# Side-chain changes in a nanobody designed against the bacterial toxin HigB-1

Target, HigB-1: MIKSFADKRTAAIFVGYAVRGLPLQMQGRARAKLLAIDAAKRLDDLRVPPGNRLEALHGDRRGQHSIRINDQWRVCFEWRDGEAWHVEVADYH

Starting nanobody (VHH): QLQLVESGGGLVQAGGSMRLSCAASRNISLYYMGWHRQAPGKQRELVAKIFGRYTNYADSVKGRFTISRDNTKNTVYLQMNSLKVEDTAVYYCAARDAVTGRGYWGQGTQVTVSS

Folding the sequences together gives this model.
């Protein structure tokens, strides 16, 4: 279950508003990934499908995980006992 | 800063209907909005919540109460049908910023259901 978002654009994508300045196809894919995170009961639920490429992050994002939207974008989040916190659609060049 | 003002409370007979309104001082589209209630001598309890299109209800009010919102008016509603004496309480509008987590409460409105 998603408990908080890192920014307004991620929250807007989740609730179904189009965000100006972001590709529309990416926003649709991002929303599908956000819904999967919201429905997940355990972190490992997000290893499926394998294209999610669930990974633990390092450096300034230590303590976060990500799943893939496409080659450029990921959803980053903190996981706490069935809860997702500070959920962010992030540019992953 | 977000201000919330409830209205629509009062006295109603059991089996009746009542609609509460919560007017917000600014756009609420990215707030978790909800109604809570507190009966005398009891803990405050969640009644209903809404975020985007997603709604959730306490089991005690499912099928009788409906939460809705009008983003053009920055207003959240609670339609209460088939009211029971045990629905008597002060009803509070609540908001939580989906990004900062900061919470806001209205002053509350009394709902009294008479038999």
């Amino acid at each position: 279950m998603i408990k908080s978002f890192a920014d307004k654009r991620t929250a807007a994508i989740f609730v179904g508003y189009a965000v100006r300045g972001l590709p529309l196809q990416m926003q649709g894919r991002a929303r599908a990934k956000l819904l999967a995170i919201d429905a997940a009961k355990r972190l490992d639920d997000l290893r499926v499908p394998p294209g999610n490429r669930l990974e633990a992050l390092h450096g300034d994002r230590r303590g976060q995980h990500s799943i893939r939207i496409n080659d450029q974008w990921r959803v980053c989040f903190e996981w706490r006992d069935g809860e997702a916190w500070h959920v962010e659609v992030a540019d992953y060049h | 800063q977000l201000q919330l003002v409830e209205s629509g409370g009062g006295l109603v007979q059991a089996g009746g209907s009542m609609r509460l309104s919560c007017a917000a001082s600014r756009n609420i589209s990215l707030y978790y909005m909800g109604w809570h209630r507190q009966a005398p001598g009891k803990q405050r309890e969640l009644v209903a919540k809404i975020f985007g299109r997603y709604t959730n209800y306490a089991d005690s009010v499912k099928g009788r109460f409906t939460i809705s919102r009008d983003n053009t008016k920055n207003t959240v509603y609670l339609q209460m049908n088939s009211l029971k004496v045990e629905d008597t309480a002060v009803y509070y509008c609540a908001a939580r910023d989906a990004v900062t987590g900061r919470g806001y409460w209205g002053q509350g409105t009394q709902v009294t259901v008479s038999s």

The site lay mainly near the target's N-terminus. It comprised a loop from Met1 to Asp7, a helix bearing Lys8, Ala11, Ala12, Phe14 and Val15, and the loop residue Tyr17, with the helical residues Arg31 and Asp38 nearby. The nanobody faced it with its binding loops, CDR1, CDR2 and CDR3. Residues are numbered sequentially along each chain, not by an antibody scheme.

All structures and outcomes were computed, and none was confirmed by experiment. Each trial altered the baseline, meaning the best design up to that point, and was compared with it. Changes always refer to the binder.

## Trial 1: Leu30Tyr

Leu30 in CDR1, which rested against target Lys8, Ala11 and Ala12, was changed to tyrosine. Predicted affinity was lower, and the starting design remained the baseline. The variant could not be placed reliably on the target, so its contacts were unknown. A compact aliphatic side chain may suit this alanine-bearing helix face better than a large ring.

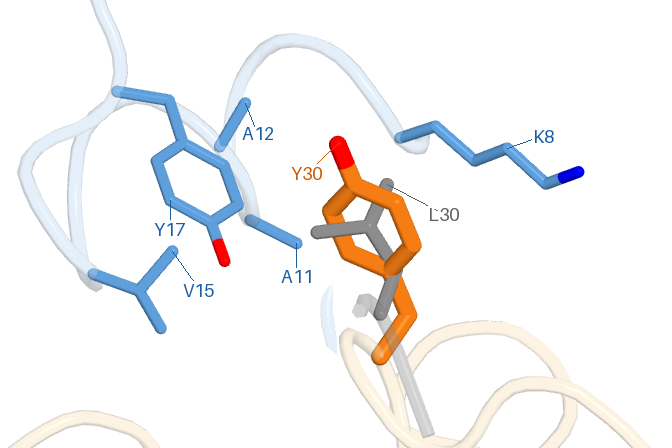
Leu30Tyr beside target Lys8, Ala11 and Ala12, with the old side chain in gray, the new one in orange and target residues in blue. Each close-up shows one of several predicted models, with close polar atoms joined by dashes; some don't hold up in repeat predictions, and the text doesn't count them.

## Trial 2: Phe51Tyr

This change added a hydroxyl to Phe51 in CDR2, whose ring sat among target Phe5, Phe14 and Val15. It was predicted to impair binding severely and was dropped. No dependable model of the complex emerged. The hydrophobic patch probably offered the hydroxyl too little room, or no hydrogen bond to repay its removal from water.

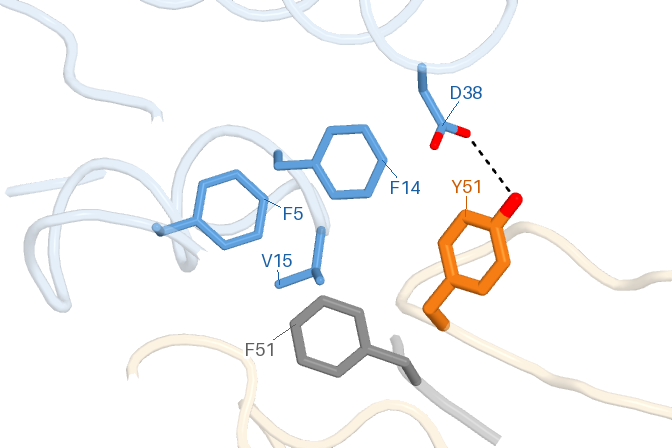
Phe51Tyr among target Phe5, Phe14, Val15 and Asp38.

## Trial 3: Tyr54Asp + Ala98Met + Val99Leu

Tyr54 in CDR2 touched target Phe14 and hydrogen-bonded to Arg31. In CDR3, Ala98 lay against target Phe5 with a hydrogen bond between their backbones, and Val99 contacted target Asp7 and Lys8. Together the changes lowered predicted affinity, and none was kept. The binding geometry was uncertain, and the loss could not be assigned to any one change.

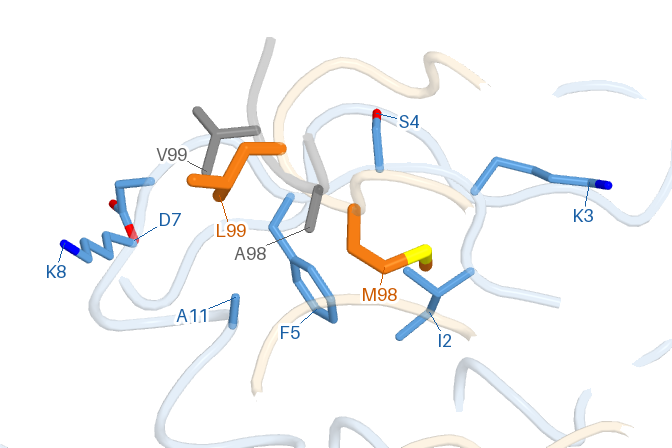
Ala98Met and Val99Leu near target Lys3, Phe5, Asp7 and Lys8.

## Trial 4: Arg53Asp

Arg53 in CDR2 held its positive charge close to that of target Arg31. Reversing the charge left predicted affinity about the same, so the baseline stood. Asp53 did form a salt bridge with target Arg31. The pair may have been exposed to water, where attraction and repulsion both count for less.

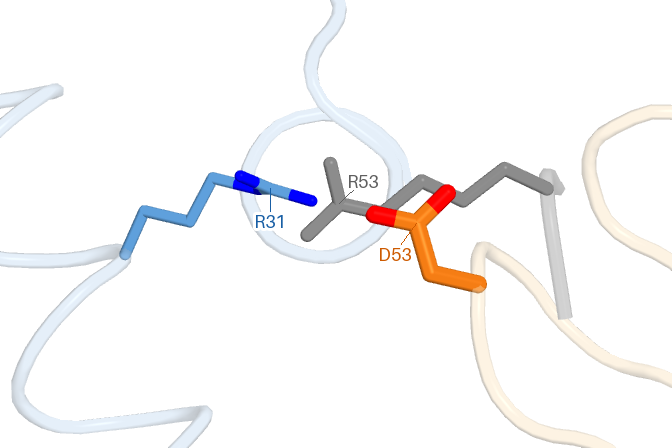
Arg53Asp beside target Arg31.

## Trial 5: Leu30Trp + Phe51Gln + Val99Glu

Leu30 met the target helix at Lys8, Ala11 and Ala12, Phe51 occupied the hydrophobic patch, and Val99 touched target Asp7 and Lys8. Predicted affinity was far lower after the changes, which were discarded. No trustworthy pose was obtained. Extra bulk against the helix, a polar amide in the patch and an acid near target Asp7 were all plausible liabilities.

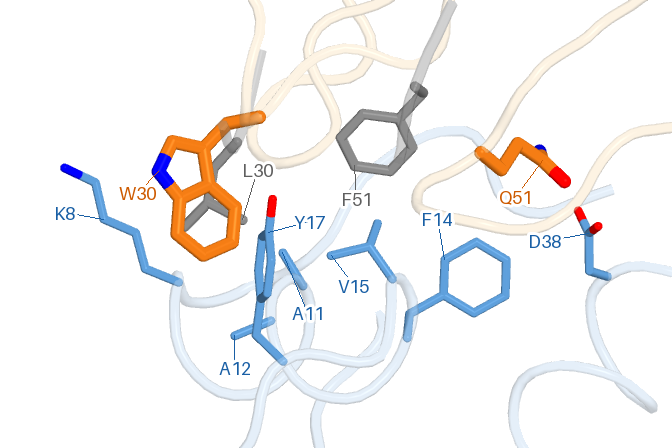
Leu30Trp and Phe51Gln with target Lys8, Ala11, Ala12, Phe14 and Val15.

## Trial 6: Tyr54Arg

Arginine replaced Tyr54, the CDR2 residue that leaned on target Phe14 and hydrogen-bonded to Arg31. The change was predicted to improve binding greatly, and the variant became the baseline. Arg54 lay against target Asp38 and formed a salt bridge with it, while binder Tyr32 gained contact with target Lys3. The long, positively charged side chain probably helped by reaching an acidic group that tyrosine had left unpaired.

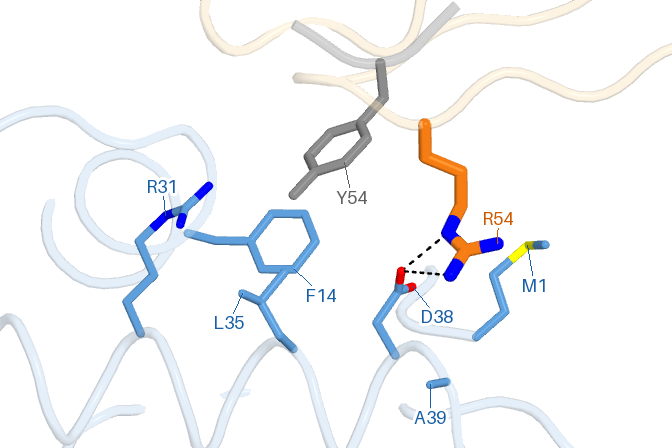
Tyr54Arg with target Met1, Phe14, Arg31 and Asp38.

## Trial 7: Leu30Arg + Phe51Met

Leu30 covered target Lys8, Ala11 and Ala12, and Phe51 nestled against target Phe5, Phe14 and Val15. With both replaced, predicted affinity was much lower, and the baseline was retained. The modelled complex was too uncertain to show contacts. Arginine may have been repelled by target Lys8, and flexible methionine may have filled the patch less well than a flat ring.

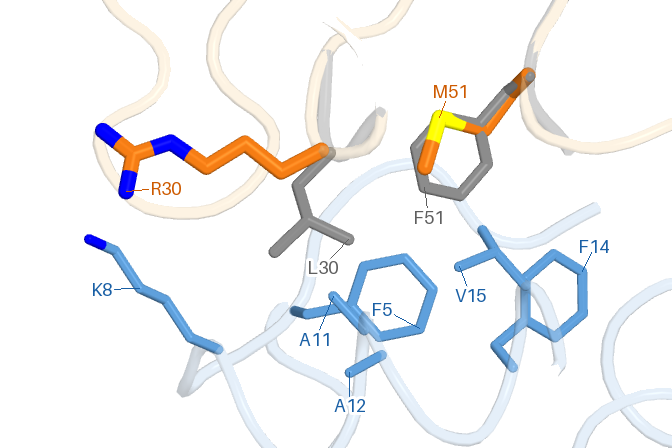
Leu30Arg and Phe51Met laid onto the earlier design's pose, with target Phe5, Lys8, Ala11, Phe14 and Val15.

## Trial 8: Ser29Val + Arg53Glu

Ser29 in CDR1 touched target Tyr17, and Arg53 still sat near the like charge of target Arg31. This pair of changes gave higher predicted affinity and was carried forward with Arg54. Val29 kept the contact with target Tyr17, and Glu53 made a salt bridge with target Arg31. Valine presumably offered the ring more nonpolar surface, while glutamate turned repulsion into attraction. Neither was tested alone, and a similar bridge had made little difference in trial 4.

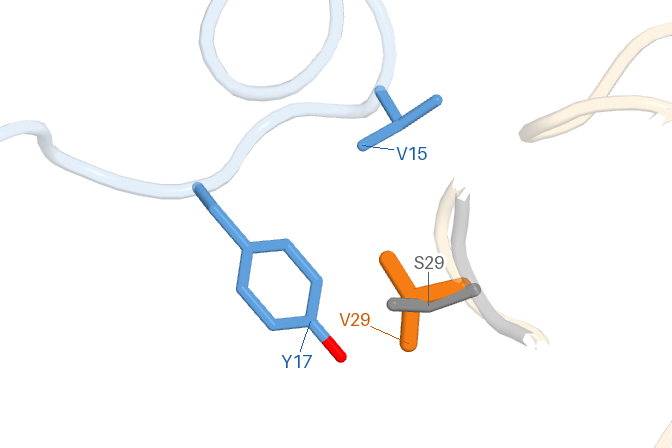
Ser29Val beside target Val15 and Tyr17.

## Trial 9: Glu53Leu + Ala98Leu

Leucine replaced both Glu53, the partner of target Arg31, and Ala98, which shared a backbone hydrogen bond with target Phe5. The combination was predicted to impair binding strongly and was set aside. Leu53 found no stable partner, and Leu98 touched target Phe5 without the backbone bond. Elsewhere, binder Leu30 lost target Lys8, and binder Tyr32 lost its contact with target Lys3 and a hydrogen bond to the Ile2 backbone. These scattered losses suggested that the binder had shifted, perhaps to accommodate the branched side chain at position 98.

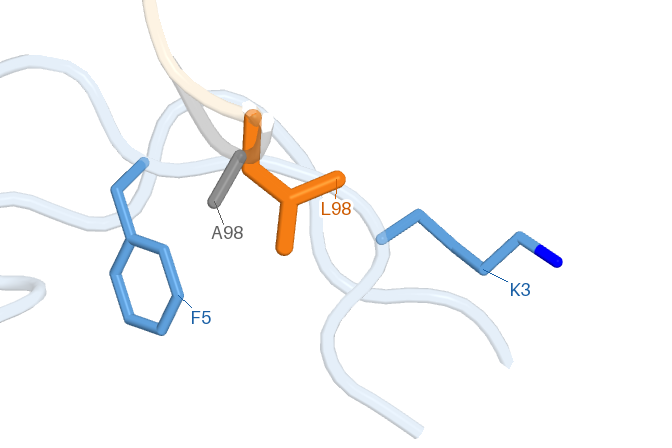
Ala98Leu beside target Lys3 and Phe5.

## Trial 10: Tyr32Val + Arg54Asn + Ala98Met

Tyr32 in CDR1 lay along target Lys3, and Ala98 paired with target Phe5. Arg54 touched target Met1 and formed the bridge to Asp38; like Tyr32, it also hydrogen-bonded to the backbone of target Ile2. The variant had lower predicted affinity and was not adopted.

Val32 made no lasting contact, and Asn54 offered target Asp38 only a hydrogen bond. Met98 kept the backbone pairing and extended to target Ile2 and Lys3. That added packing apparently did not make up for the missing ring and charge.

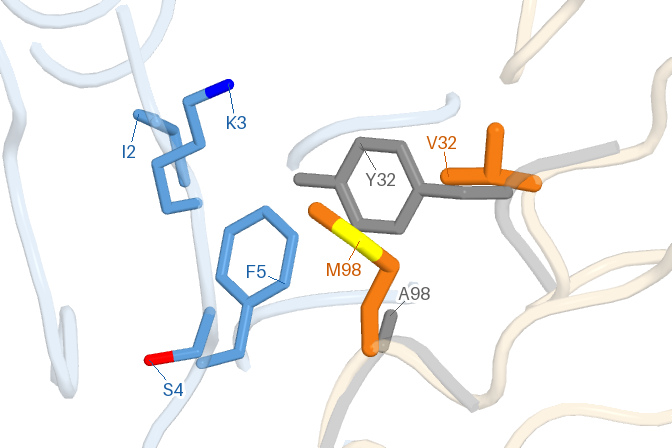
Tyr32Val and Ala98Met along target Ile2, Lys3, Ser4 and Phe5.

## Trial 11: Val99His

Val99 in CDR3, seated against target Asp7 and Lys8, became histidine. This was predicted to impair binding, so valine stayed. His99 kept those neighbors, also touched target Ala6 and hydrogen-bonded to its backbone. The contacts did not explain the result, although partly burying a polar ring may carry a cost.

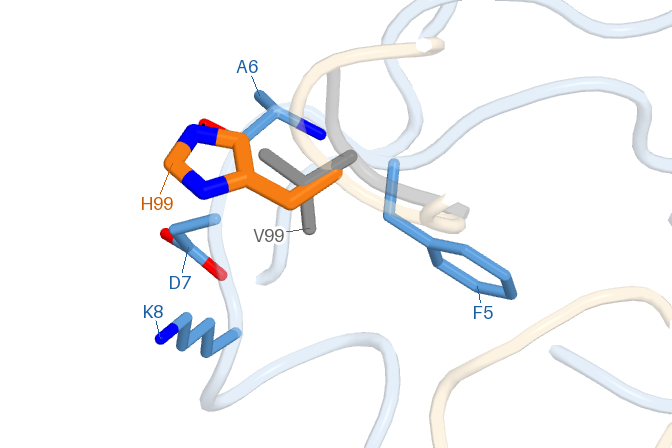
Val99His with target Phe5, Ala6, Asp7 and Lys8.

## Trial 12: Tyr32Glu + Gly52Arg + Val99Tyr

Tyr32 engaged target Ile2 and Lys3, Gly52 in CDR2 only grazed target Val15, and Val99 met target Asp7 and Lys8. Predicted affinity came out far lower, leaving the baseline as it was. The variant had no well-defined position on the target. Removal of the ring at position 32 or added bulk at 52 or 99 could each have contributed.

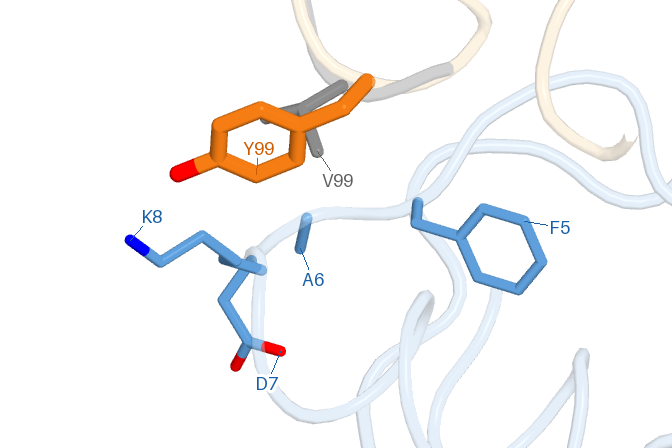
Val99Tyr near target Phe5, Ala6, Asp7 and Lys8.

## Trial 13: Tyr32Lys

Lysine took the place of Tyr32, which lay on target Lys3 and hydrogen-bonded to the Ile2 backbone. The change was predicted to impair binding sharply and was not kept. Lys32 bonded to the backbone of target Lys3, while binder Arg96 lost its own bond to that backbone. Binder Lys49 also no longer sat near target Lys3. Another positive charge in this already basic cluster probably disturbed its arrangement.

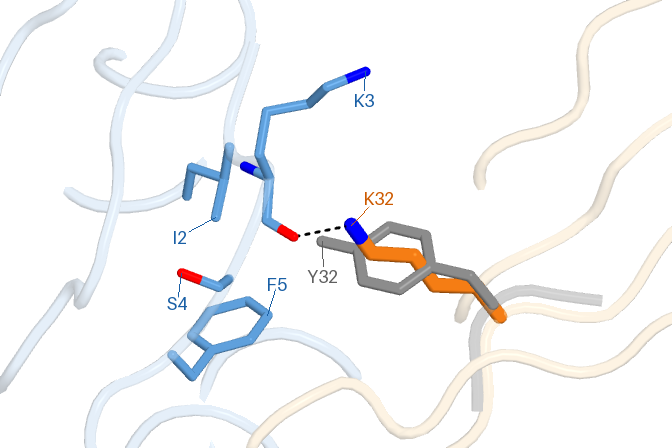
Tyr32Lys beside target Ile2, Lys3, Ser4 and Phe5.

## Trial 14: Tyr32Asn

The same tyrosine, with its contacts to target Ile2 and Lys3, was changed to asparagine. Predicted affinity was lower, and the baseline held. Asn32 had no persistent contact with the target, likely because it was too short. The penalty was smaller than with lysine, consistent with losing the ring without adding an unfavorable charge.

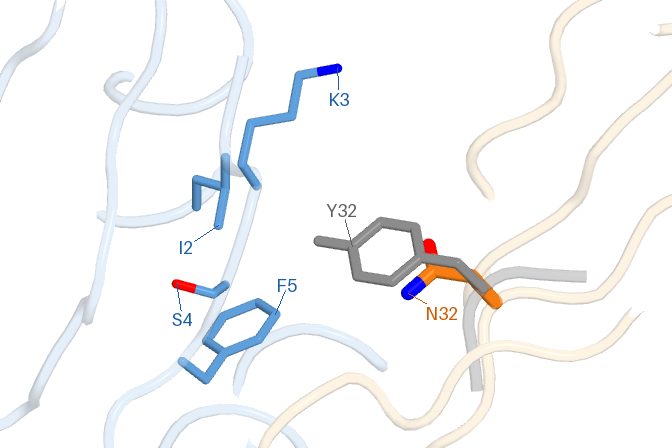
Tyr32Asn with target Ile2, Lys3, Ser4 and Phe5.

## Trial 15: Glu53Ile + Arg96Pro + Val99Tyr

Glu53 paired with target Arg31, Arg96 in CDR3 hydrogen-bonded to the backbone of target Lys3, and Val99 rested on target Asp7 and Lys8. The changes produced a much lower predicted affinity and were dropped. No reliable arrangement of the chains was found. Proline restricts the backbone and might have distorted CDR3, but its effect could not be separated from the other changes.

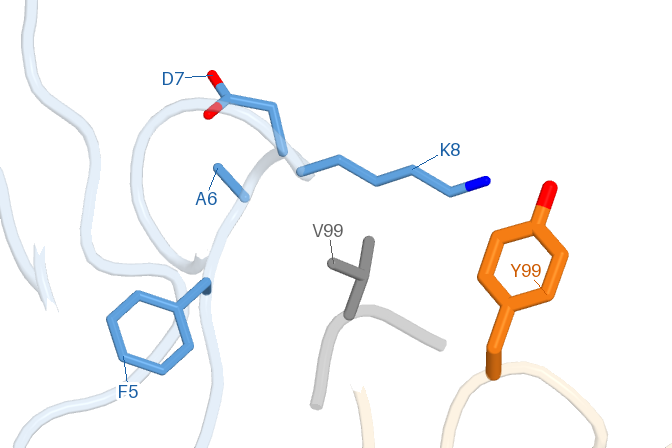
Val99Tyr laid onto the earlier design's pose, near target Phe5, Ala6, Asp7 and Lys8.

## Trial 16: Val29Tyr + Leu30Tyr + Glu53Asp

In this baseline, Val29 touched target Tyr17, Leu30 touched target Lys8 and Ala11, and Glu53 bridged to target Arg31. The set was predicted to impair binding and was not carried forward. Tyr29 spread over target Ala12, Val15 and Tyr17, and Asp53 preserved the salt bridge. Tyr30 contacted and hydrogen-bonded to target Lys8 but left Ala11, and binder Lys49 was no longer close to target Lys3. Leu30Tyr was a likely contributor, since it had been unfavorable alone in trial 1.

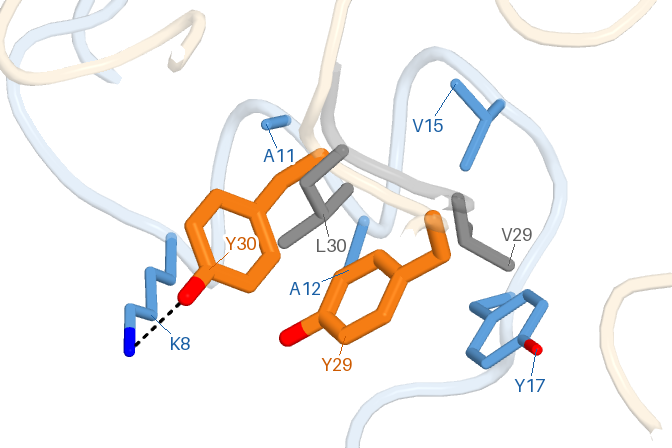
Val29Tyr and Leu30Tyr with target Lys8, Ala11, Ala12, Val15 and Tyr17.

## Trial 17: Gly52Leu

Gly52, in only marginal contact with target Val15, was changed to leucine. Predicted affinity was far lower, and glycine was retained. The complex could not be modelled with confidence. As arginine here had also accompanied a large loss, the position may lack room for a large side chain, or CDR2 may need backbone angles that glycine adopts most easily.

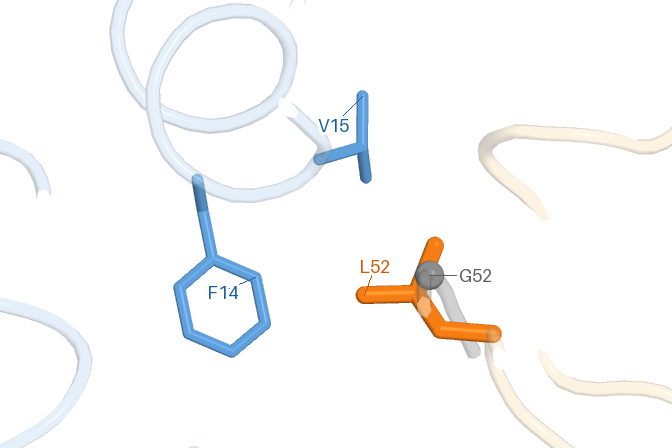
Gly52Leu beside target Phe14 and Val15.

## Trial 18: Tyr32Phe + Arg96His + Ala98Ser

Tyr32 lay on target Lys3 and hydrogen-bonded to the Ile2 backbone. Arg96 bonded to the backbone of target Lys3, and Ala98 paired with target Phe5. These changes were predicted to improve binding, and all entered the baseline.

Phe32 kept the packing on target Lys3 without the hydrogen bond, His96 made no consistent contact, and Ser98 preserved both the packing and the backbone bond with target Phe5. The contacts alone did not account for the gain. Removing the arginine may have eased the crowding of positive charge around target Lys3, but no change was isolated.

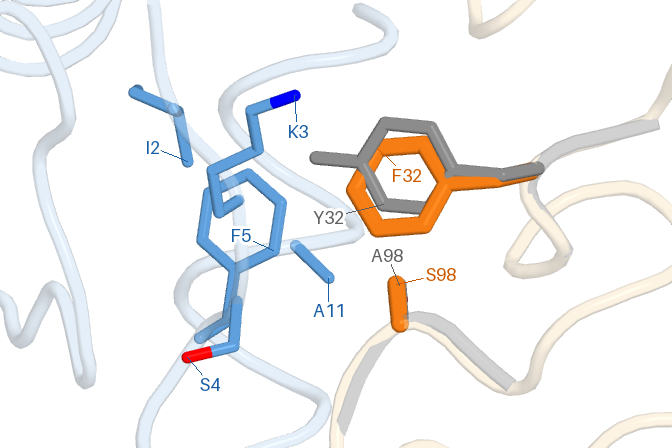
Tyr32Phe and Ala98Ser with target Ile2, Lys3, Ser4, Phe5 and Ala11.

## The final design

The best design came from trial 18: QLQLVESGGGLVQAGGSMRLSCAASRNIVLYFMGWHRQAPGKQRELVAKIFGERTNYADSVKGRFTISRDNTKNTVYLQMNSLKVEDTAVYYCAAHDSVTGRGYWGQGTQVTVSS

It differed from the start by Ser29Val + Tyr32Phe + Arg53Glu + Tyr54Arg + Arg96His + Ala98Ser. Its predicted affinity was far higher, and its interface was modelled with confidence. The earlier bridge from Glu53 to target Arg31 was not among its contacts, and binder Lys49 remained near the like charge of target Lys3.

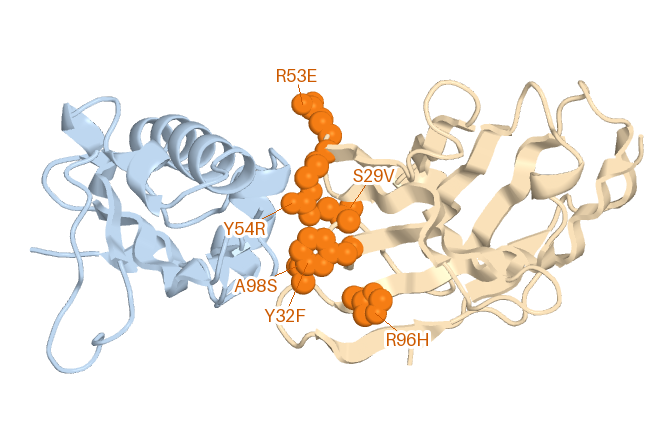
The whole final complex, with the target in pale blue, the binder in pale orange and the side chains that differ from the start as orange spheres.

## What HigB-1 wants from a binder

The predictions favored a nonpolar core, with binder Phe51 against target Phe5, Phe14 and Val15 and binder Leu30 on the target helix at Lys8, Ala11 and Ala12. They also favored arginine at position 54, reaching target Asp38, which was the only gain traced to a single change.

Along the target's N-terminal loop, the preferred binder had an aromatic ring at 32 against Lys3, a small residue at 98 pairing with the backbone of Phe5, and valine at 99 against Asp7 and Lys8. The hydroxyl at 32 appeared dispensable. Val29 against target Tyr17, Glu53, Phe32, His96 and Ser98 were supported only as parts of combinations.

The predictions argued against a hydroxyl on the ring at 51, large rings at 30, bulk in place of Gly52, histidine at 99, and lysine or a short polar side chain at 32. An extra hydrogen bond or salt bridge did not by itself ensure higher predicted affinity.